Designing a minibinder against a DUF192 domain-containing protein

An oily patch with polar groups mixed in poses a chemical problem: a binder must cover the nonpolar side chains without leaving charges or hydrogen-bonding groups stranded away from water. The site considered here, on a DUF192 domain-containing protein from a Micrarchaeota archaeon, is such a surface, formed by a helix and nearby loops. All structures and changes in binding below come from a computational model that evaluates predicted interfaces, and none is measured.

Target sequence: MIVENKRNGKKVTCEKACTPLSQIRGLMFRREVIPILFDFFRDDIHPIHSFFVPSAFYAIYISSSGEVVDKFRVVPSELHRQNSGPARYLLEIDEKRAAWFKKGDRVVLDARMENT

Starting design, a helical minibinder of 93 residues: SEEEEAEEEIEEITEEIREIFEGLKDDEDIEYILSKIKKLIKKAKKLMKKLKKMKNTKKIKKLKKKVKMMYKFLKMAYNIFLKYYIKLIKKNN

Structure prediction before any mutation:
Amino acid sequence: MIVENKRNGKKVTCEKACTPLSQIRGLMFRREVIPILFDFFRDDIHPIHSFFVPSAFYAIYISSSGEVVDKFRVVPSELHRQNSGPARYLLEIDEKRAAWFKKGDRVVLDARMENT
Amino acid sequence: SEEEEAEEEIEEITEEIREIFEGLKDDEDIEYILSKIKKLIKKAKKLMKKLKKMKNTKKIKKLKKKVKMMYKFLKMAYNIFLKYYIKLIKKNN
């Protein structure tokens, strides 16, 4: 899965989390923060946790229309954080690449699995 | 000591959680996962009761906080897996 920000052309290759099992795990017990794109399949409020994650990360919530609606920093061991407005997608990402996105940005989600 | 034993119990519960989630696959046996989480919830609850009976040193206060957060995580995870399991049963009926 590739997330591209139309404002600046930045692209992020992400692991997908589309099942309840993968979404509860997220960054749990990973060696480092990796880009993970969650698909909740509808715009809604989607709480997250940060138990057992390796380090701080950024939560970037994206609406079904591809608009970044929320962005905030999450430290390890937070039980409950959530978006303030409806979003279908969540990008969990490191601080360095999180800087490529800001609220109001338009992104394109490309479900490419293959390298060519 | 009682403090050391409580720390060891916390580490044991943490390792069991790791085993569940590091080995987790999309086709995992949800009944098995629910059973394991339910047992861990009971362990965490017993450990909270044990810690409440101990002298409330600075270290014991920290352990109480750790176990309480662990208990809340386990309860949240149980509810999510339970909802998923119920959907699977209805889908197959």
């Amino acid at each position: 899965m590739i997330v591209e920000n139309k404002r600046n052309g930045k692209k992020v290759t992400c692991e997908k989390a589309c099942t309840p099992l993968s979404q509860i795990r997220g960054l749990m017990f990973r060696r480092e923060v990796i880009p993970i794109l969650f698909d909740f399949f509808r715009d809604d409020i989607h709480p997250i946790h940060s138990f057992f994650v390796p380090s701080a990360f950024y939560a970037i919530y994206i609406s079904s229309s591809g608009e970044v609606v929320d962005k905030f920093r999450v430290v390890p061991s937070e039980l409950h954080r959530q978006n303030s407005g409806p979003a279908r997608y969540l990008l969990e990402i490191d601080e360095k690449r999180a800087a490529w996105f800001k609220k109001g940005d338009r992104v394109v989600l490309d479900a490419r699995m293959e390298n060519t | 000591s009682e403090e050391e034993e409580a720390e060891e119990e916390i580490e044991e519960i943490t390792e069991e959680i790791r085993e569940i989630f590091e080995g987790l696959k999309d086709d995992e046996d949800i009944e098995y996962i629910l059973s394991k989480i339910k047992k861990l919830i009971k362990k965490a609850k017993k450990l909270m009761k044990k810690l409440k009976k101990m002298k409330n040193t600075k270290k014991i206060k920290k352990l109480k906080k750790k176990v309480k957060m662990m208990y809340k995580f386990l309860k949240m995870a149980y509810n999510i897996f339970l909802k998923y399991y119920i959907k699977l049963i209805k889908k197959n009926n």

Each step makes one change to the binder and compares the result with the incumbent, the best design so far.

1. What comes of changing K to T at position 25, in the loop after the binder's first helix? The variant scores level with the starting design, which remains the incumbent. Both side chains only graze target L21. Binder D26 picks up a contact with target T19 while binder E22 loses its contact with target F29, with no net benefit.

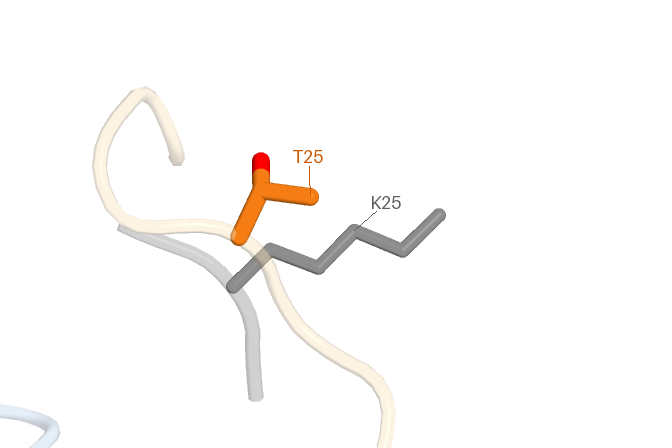
K to T at position 25, with the old side chain gray and the new one orange; target residues, blue in these close-ups, are too distant to appear here. Here and below, any dashes link polar atoms that lie close in one sampled model; the text counts only contacts that most of the models share.

2. How does the design fare with E to V at position 22, in the first helix? The modelled interaction gets much stronger, and this variant becomes the incumbent. E22 rested against target F29, whereas V22 lies against both F29 and target R25. A compact hydrocarbon probably suits the aromatic ring and the carbon stem of arginine better than a carboxylate, which is costly to take out of water. Elsewhere, binder D26, I33 and F81 gain contacts with target T19, L21 and P20, respectively, while binder L24 draws away from L21.

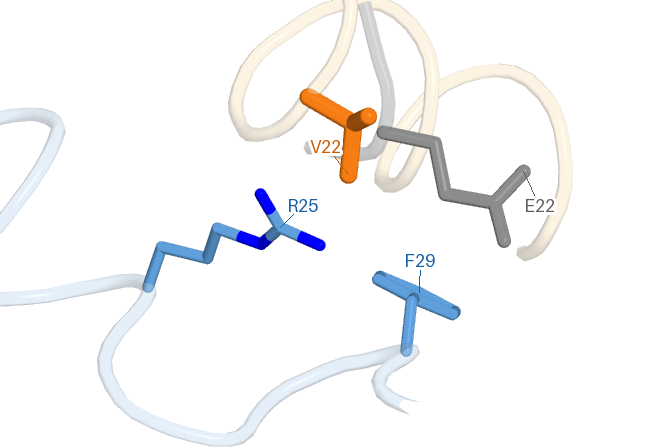
E to V at position 22, shown with target R25 and F29.

3. What follows from F to Y at position 21, also in the first helix? The result is a far poorer predicted binder, and the change is dropped. Either ring sits among target L21, I24, R25 and M28, so the contacts alone do not explain the loss. One possibility is that the added hydroxyl is crowded or lacks a hydrogen-bond partner in these largely nonpolar surroundings.

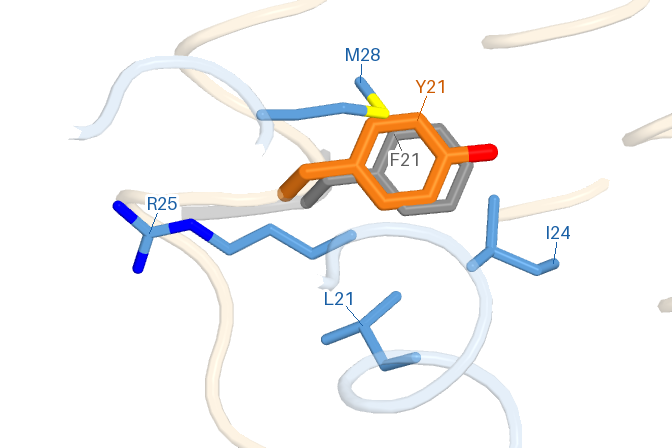
F to Y at position 21, shown with target L21, I24, R25 and M28.

4. Does L to M at position 24, in the loop after the first helix, make a difference? Predicted binding is essentially unchanged, so the incumbent stays. L24 brushes target L21, and M24 brushes both L21 and target R25. That arginine gains a salt bridge with binder D26 and a backbone hydrogen bond with binder F21, but loses its packing with binder V22. The hydrogen bond from D26 to target T19 also goes, as does the contact of binder I33 with L21. These gains and losses appear to cancel.

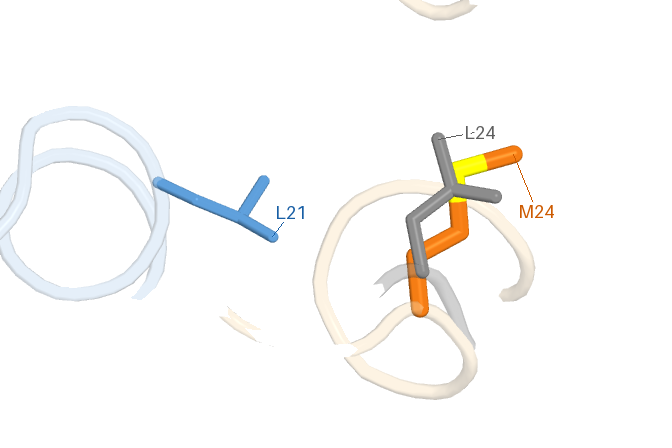
L to M at position 24, shown with target L21.

5. What is the effect of M to T at position 76, in the third helix? This variant scores below the incumbent and is set aside. M76 lies against target H49, but T76 makes no lasting contact with the target. Threonine is probably too short to reach the histidine ring.

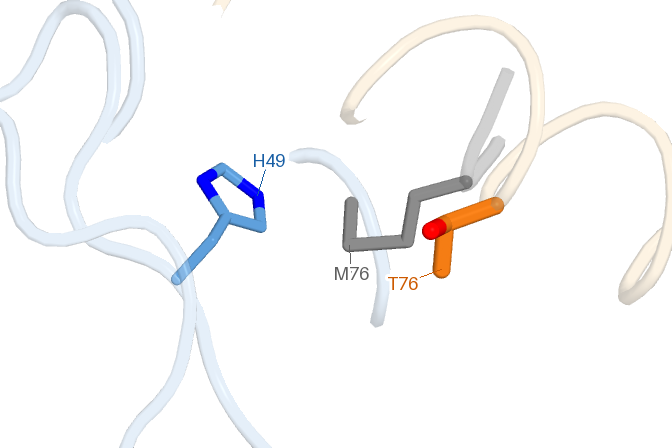
M to T at position 76, shown with target H49.

6. How does the model respond to F to N at position 73, in the third helix? The modelled interaction gets much weaker, and the incumbent is retained. F73 nestles among target I24, M28, H49, F51 and F52, bridging the target's helix and loops. The model cannot place the N73 variant with confidence, so its contacts are uncertain. A small polar amide would plausibly leave much of this hydrophobic space unfilled.

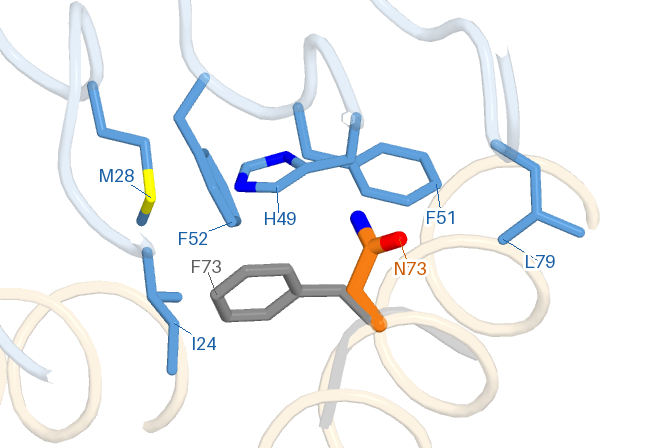
F to N at position 73, with the variant laid onto the incumbent's pose among target I24, M28, H49, F51, F52 and L79.

7. What happens with V to R at position 22, in the first helix? The variant scores far below the incumbent, so V22 stays. Valine's packing against target R25 and F29 disappears, and binder R22 finds no stable contact in its place. Repulsion from R25 may contribute, but negatively charged glutamate also did much worse than valine here. The likelier general lesson is that this spot prefers a compact, uncharged side chain.

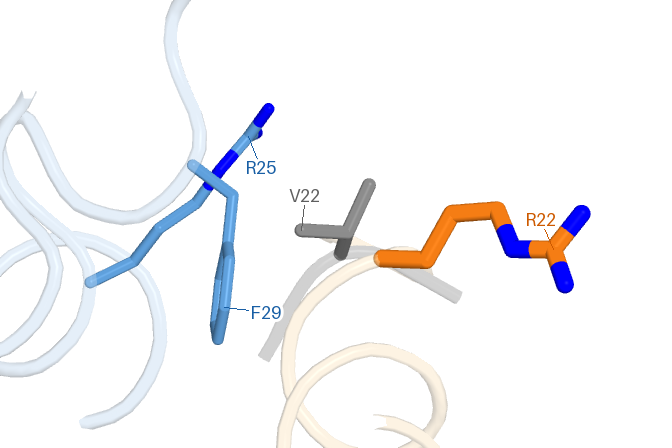
V to R at position 22, shown with target R25 and F29.

8. Where does I to K at position 80, in the third helix, leave the design? It scores about even with the incumbent and is not carried forward. Both residues lean on target I24. Lysine's carbon chain can probably stand in for isoleucine while its charged tip stays in water.

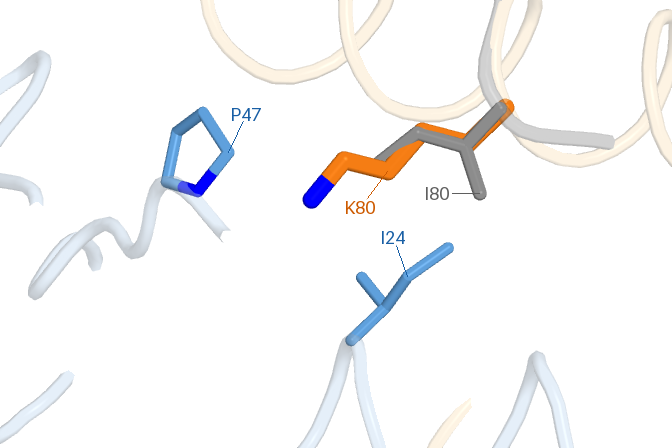
I to K at position 80, shown with target I24 and P47.

9. What does M to F at position 76, in the third helix, do? The modelled interaction holds roughly steady, and M76 is kept. Where methionine meets only target H49, phenylalanine also reaches target P47, I48, L79 and H80. However, binder T14 loses touch with target F29, and binder D26 loses its hydrogen bond to target T19. The broader local contact may be offset by a shift elsewhere. Together with the threonine result, this suggests that reaching H49 matters and extra bulk adds little.

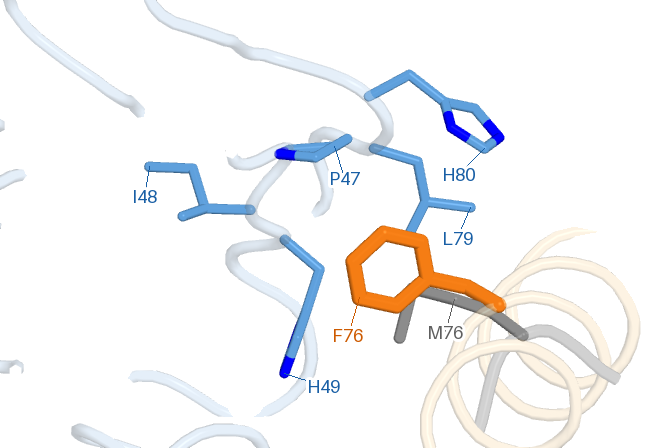
M to F at position 76, shown with target P47, I48, H49, L79 and H80.

10. How does K to F at position 66, in the third helix, turn out? It gives a better predicted binder, which takes over as incumbent with both V22 and F66. K66 had no consistent contact with the target, while F66 settles against target F51 and F52. Binder M69 also gains target L79, and binder M70 gains F51, although binder F73 gives up F52 and binder I33 gives up target L21. The new ring probably helps by covering aromatic surface that lysine left exposed.

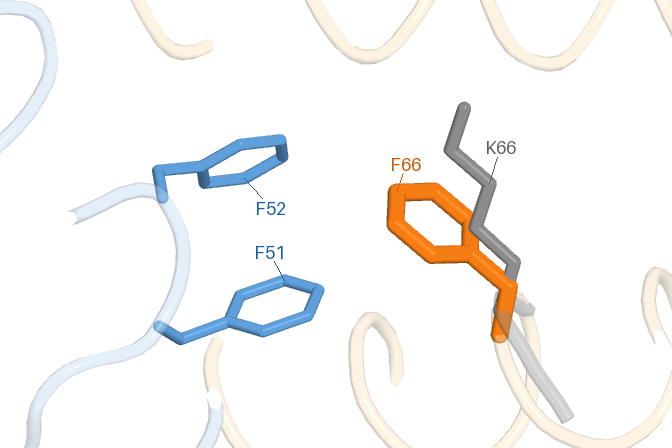
K to F at position 66, shown with target F51 and F52.

11. What results from I to A at position 20, in the first helix? The modelled interaction gets weaker, and the change is discarded. Either residue only skims target L21, so the effect seems indirect. Binder F21 trades its packing on target R25 for a backbone hydrogen bond, and binder D26 trades its hydrogen bond to target T19 for a salt bridge with R25. Binder K87 also comes close to the like charge of target R42. Isoleucine may help hold this part of the binder in position.

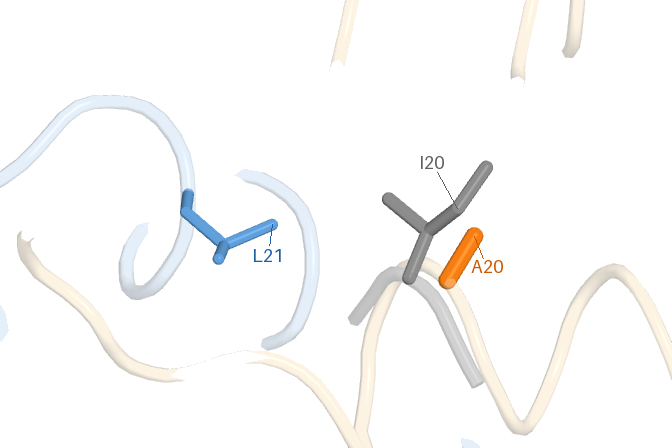
I to A at position 20, shown with target L21.

12. What does K to T at loop position 25 do now that V22 and F66 are present? Predicted binding hardly moves, and the incumbent stands. As before, both side chains make only glancing contact with target L21, which probably explains why the exchange matters so little.

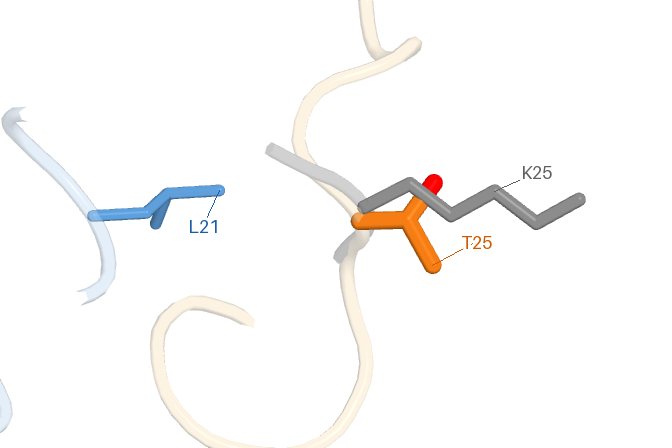
K to T at position 25, shown with target L21.

13. How does D to G at position 26, in the same loop, compare? It scores below the incumbent, so D26 remains. Aspartate rests against target T19 and forms a hydrogen bond with it, whereas glycine has no side chain and merely brushes target L21. Losing that polar contact is a likely cause, and glycine may also loosen the loop.

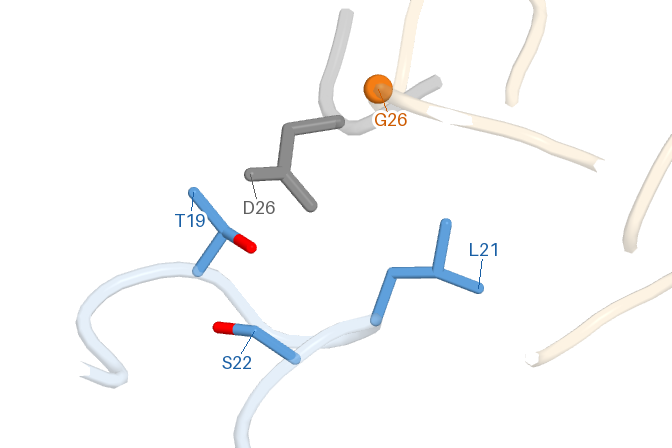
D to G at position 26, shown with target T19, L21 and S22.

14. What is the outcome of I to M at position 17, in the first helix? The variant is a much poorer predicted binder and goes no further. I17 fits against target F29 and F52, and M17 keeps both while adding target F51. Nothing in these contacts accounts for the drop. Perhaps branched isoleucine matches the space between the rings better than longer, more flexible methionine.

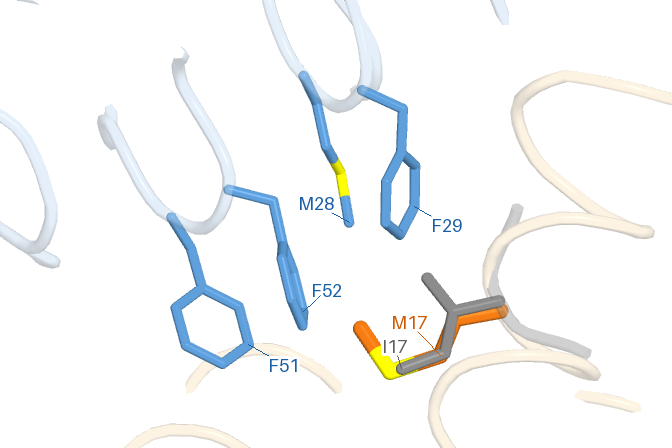
I to M at position 17, shown with target M28, F29, F51 and F52.

15. Does M to K at position 69, in the third helix, alter the prediction? The two designs score much the same, and the incumbent keeps its place. M69 lies against target F51, S77 and L79. K69 still packs against F51 and L79, and forms a hydrogen bond to the backbone of S77. Lysine appears to preserve the nonpolar contact while finding a partner for its amine.

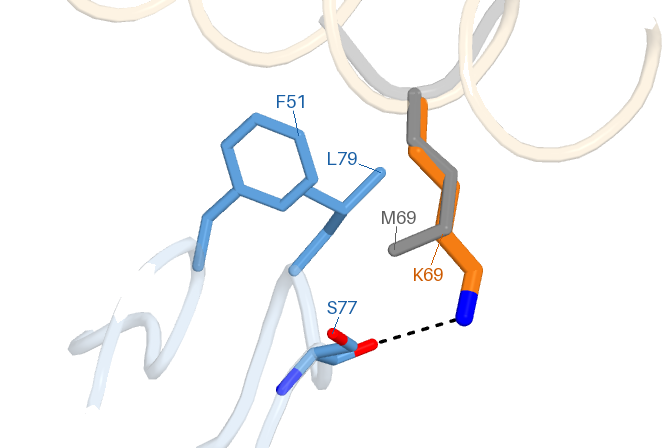
M to K at position 69, shown with target F51, S77 and L79.

16. What about D to E at position 29, in the loop before the second helix? The modelled interaction is neither clearly stronger nor weaker, so D29 stays. Neither acid makes sustained contact with the target, and the charge is conserved. Binder A77 loses its contact with target I24 at no evident cost.

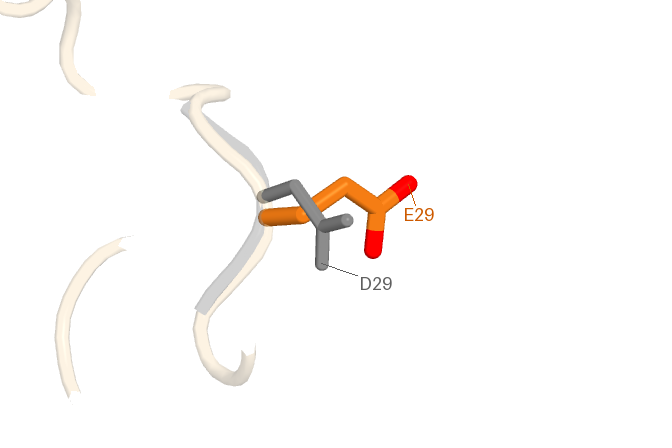
D to E at position 29, with no target residue near enough to be drawn.

17. What comes of F to V at position 66, in the third helix? The variant scores below the incumbent, and F66 is retained. Valine fails to keep phenylalanine's contacts with target F51 and F52. The contacts of binder M69 with target L79 and of binder M70 with F51, which arrived with F66, vanish too. Since both lysine and valine fall short of phenylalanine, the position seems to need a large nonpolar surface, which a small hydrophobic residue cannot supply.

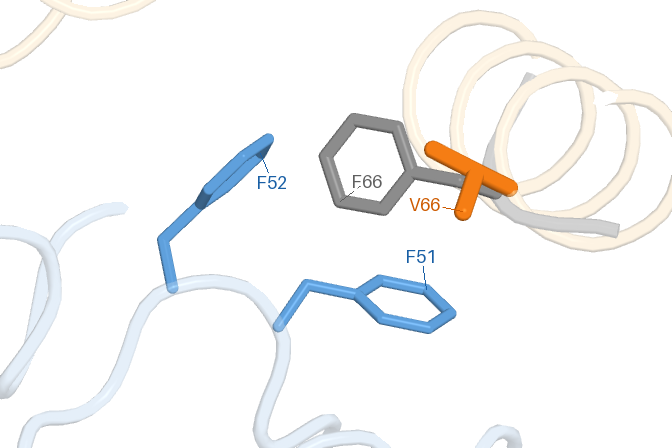
F to V at position 66, shown with target F51 and F52.

The best design overall carries two changes, E to V at position 22 and K to F at position 66. It scores far above the starting design, and its interface is predicted with confidence.

Final sequence: SEEEEAEEEIEEITEEIREIFVGLKDDEDIEYILSKIKKLIKKAKKLMKKLKKMKNTKKIKKLKKFVKMMYKFLKMAYNIFLKYYIKLIKKNN

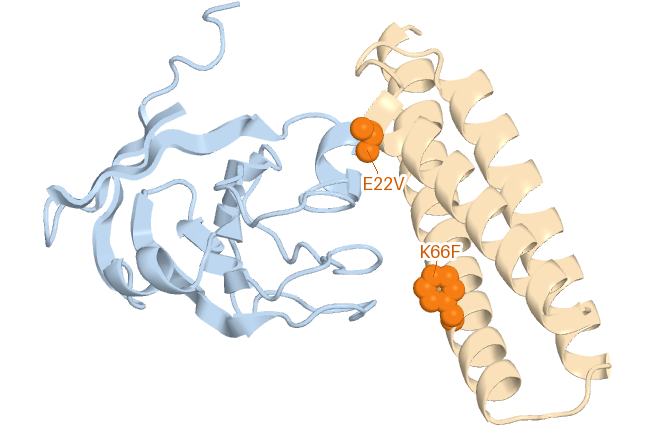
The whole final complex, with the target pale blue, the binder pale orange and the side chains that differ from the start shown as orange spheres.

What does this target want from a binder? The predictions favor well-fitted nonpolar side chains from the first and third helices. On the first helix, that means branched I17 against target F29 and F52, the plain ring of F21 among target L21, I24, R25 and M28, and compact, uncharged V22 against target R25 and F29. On the third, it means aromatic F66 against target F51 and F52, aromatic F73 between the target's helix and loops, and a residue at position 76 long enough to reach target H49, such as M or F.

Around this core, the predictions favor keeping binder D26 as a hydrogen-bond partner for target T19, and binder I20, probably as structural support. Binder positions 69 and 80 accept lysine, and loop positions 24, 25 and 29 tolerate the substitutions tried. The changes to avoid are charged residues at position 22, a hydroxyl on the ring at 21, methionine at 17, and small side chains at 20, 26, 66, 73 or 76. Touching more target residues does not by itself improve predicted binding, so judge each side chain by how its shape and polarity fit the spot.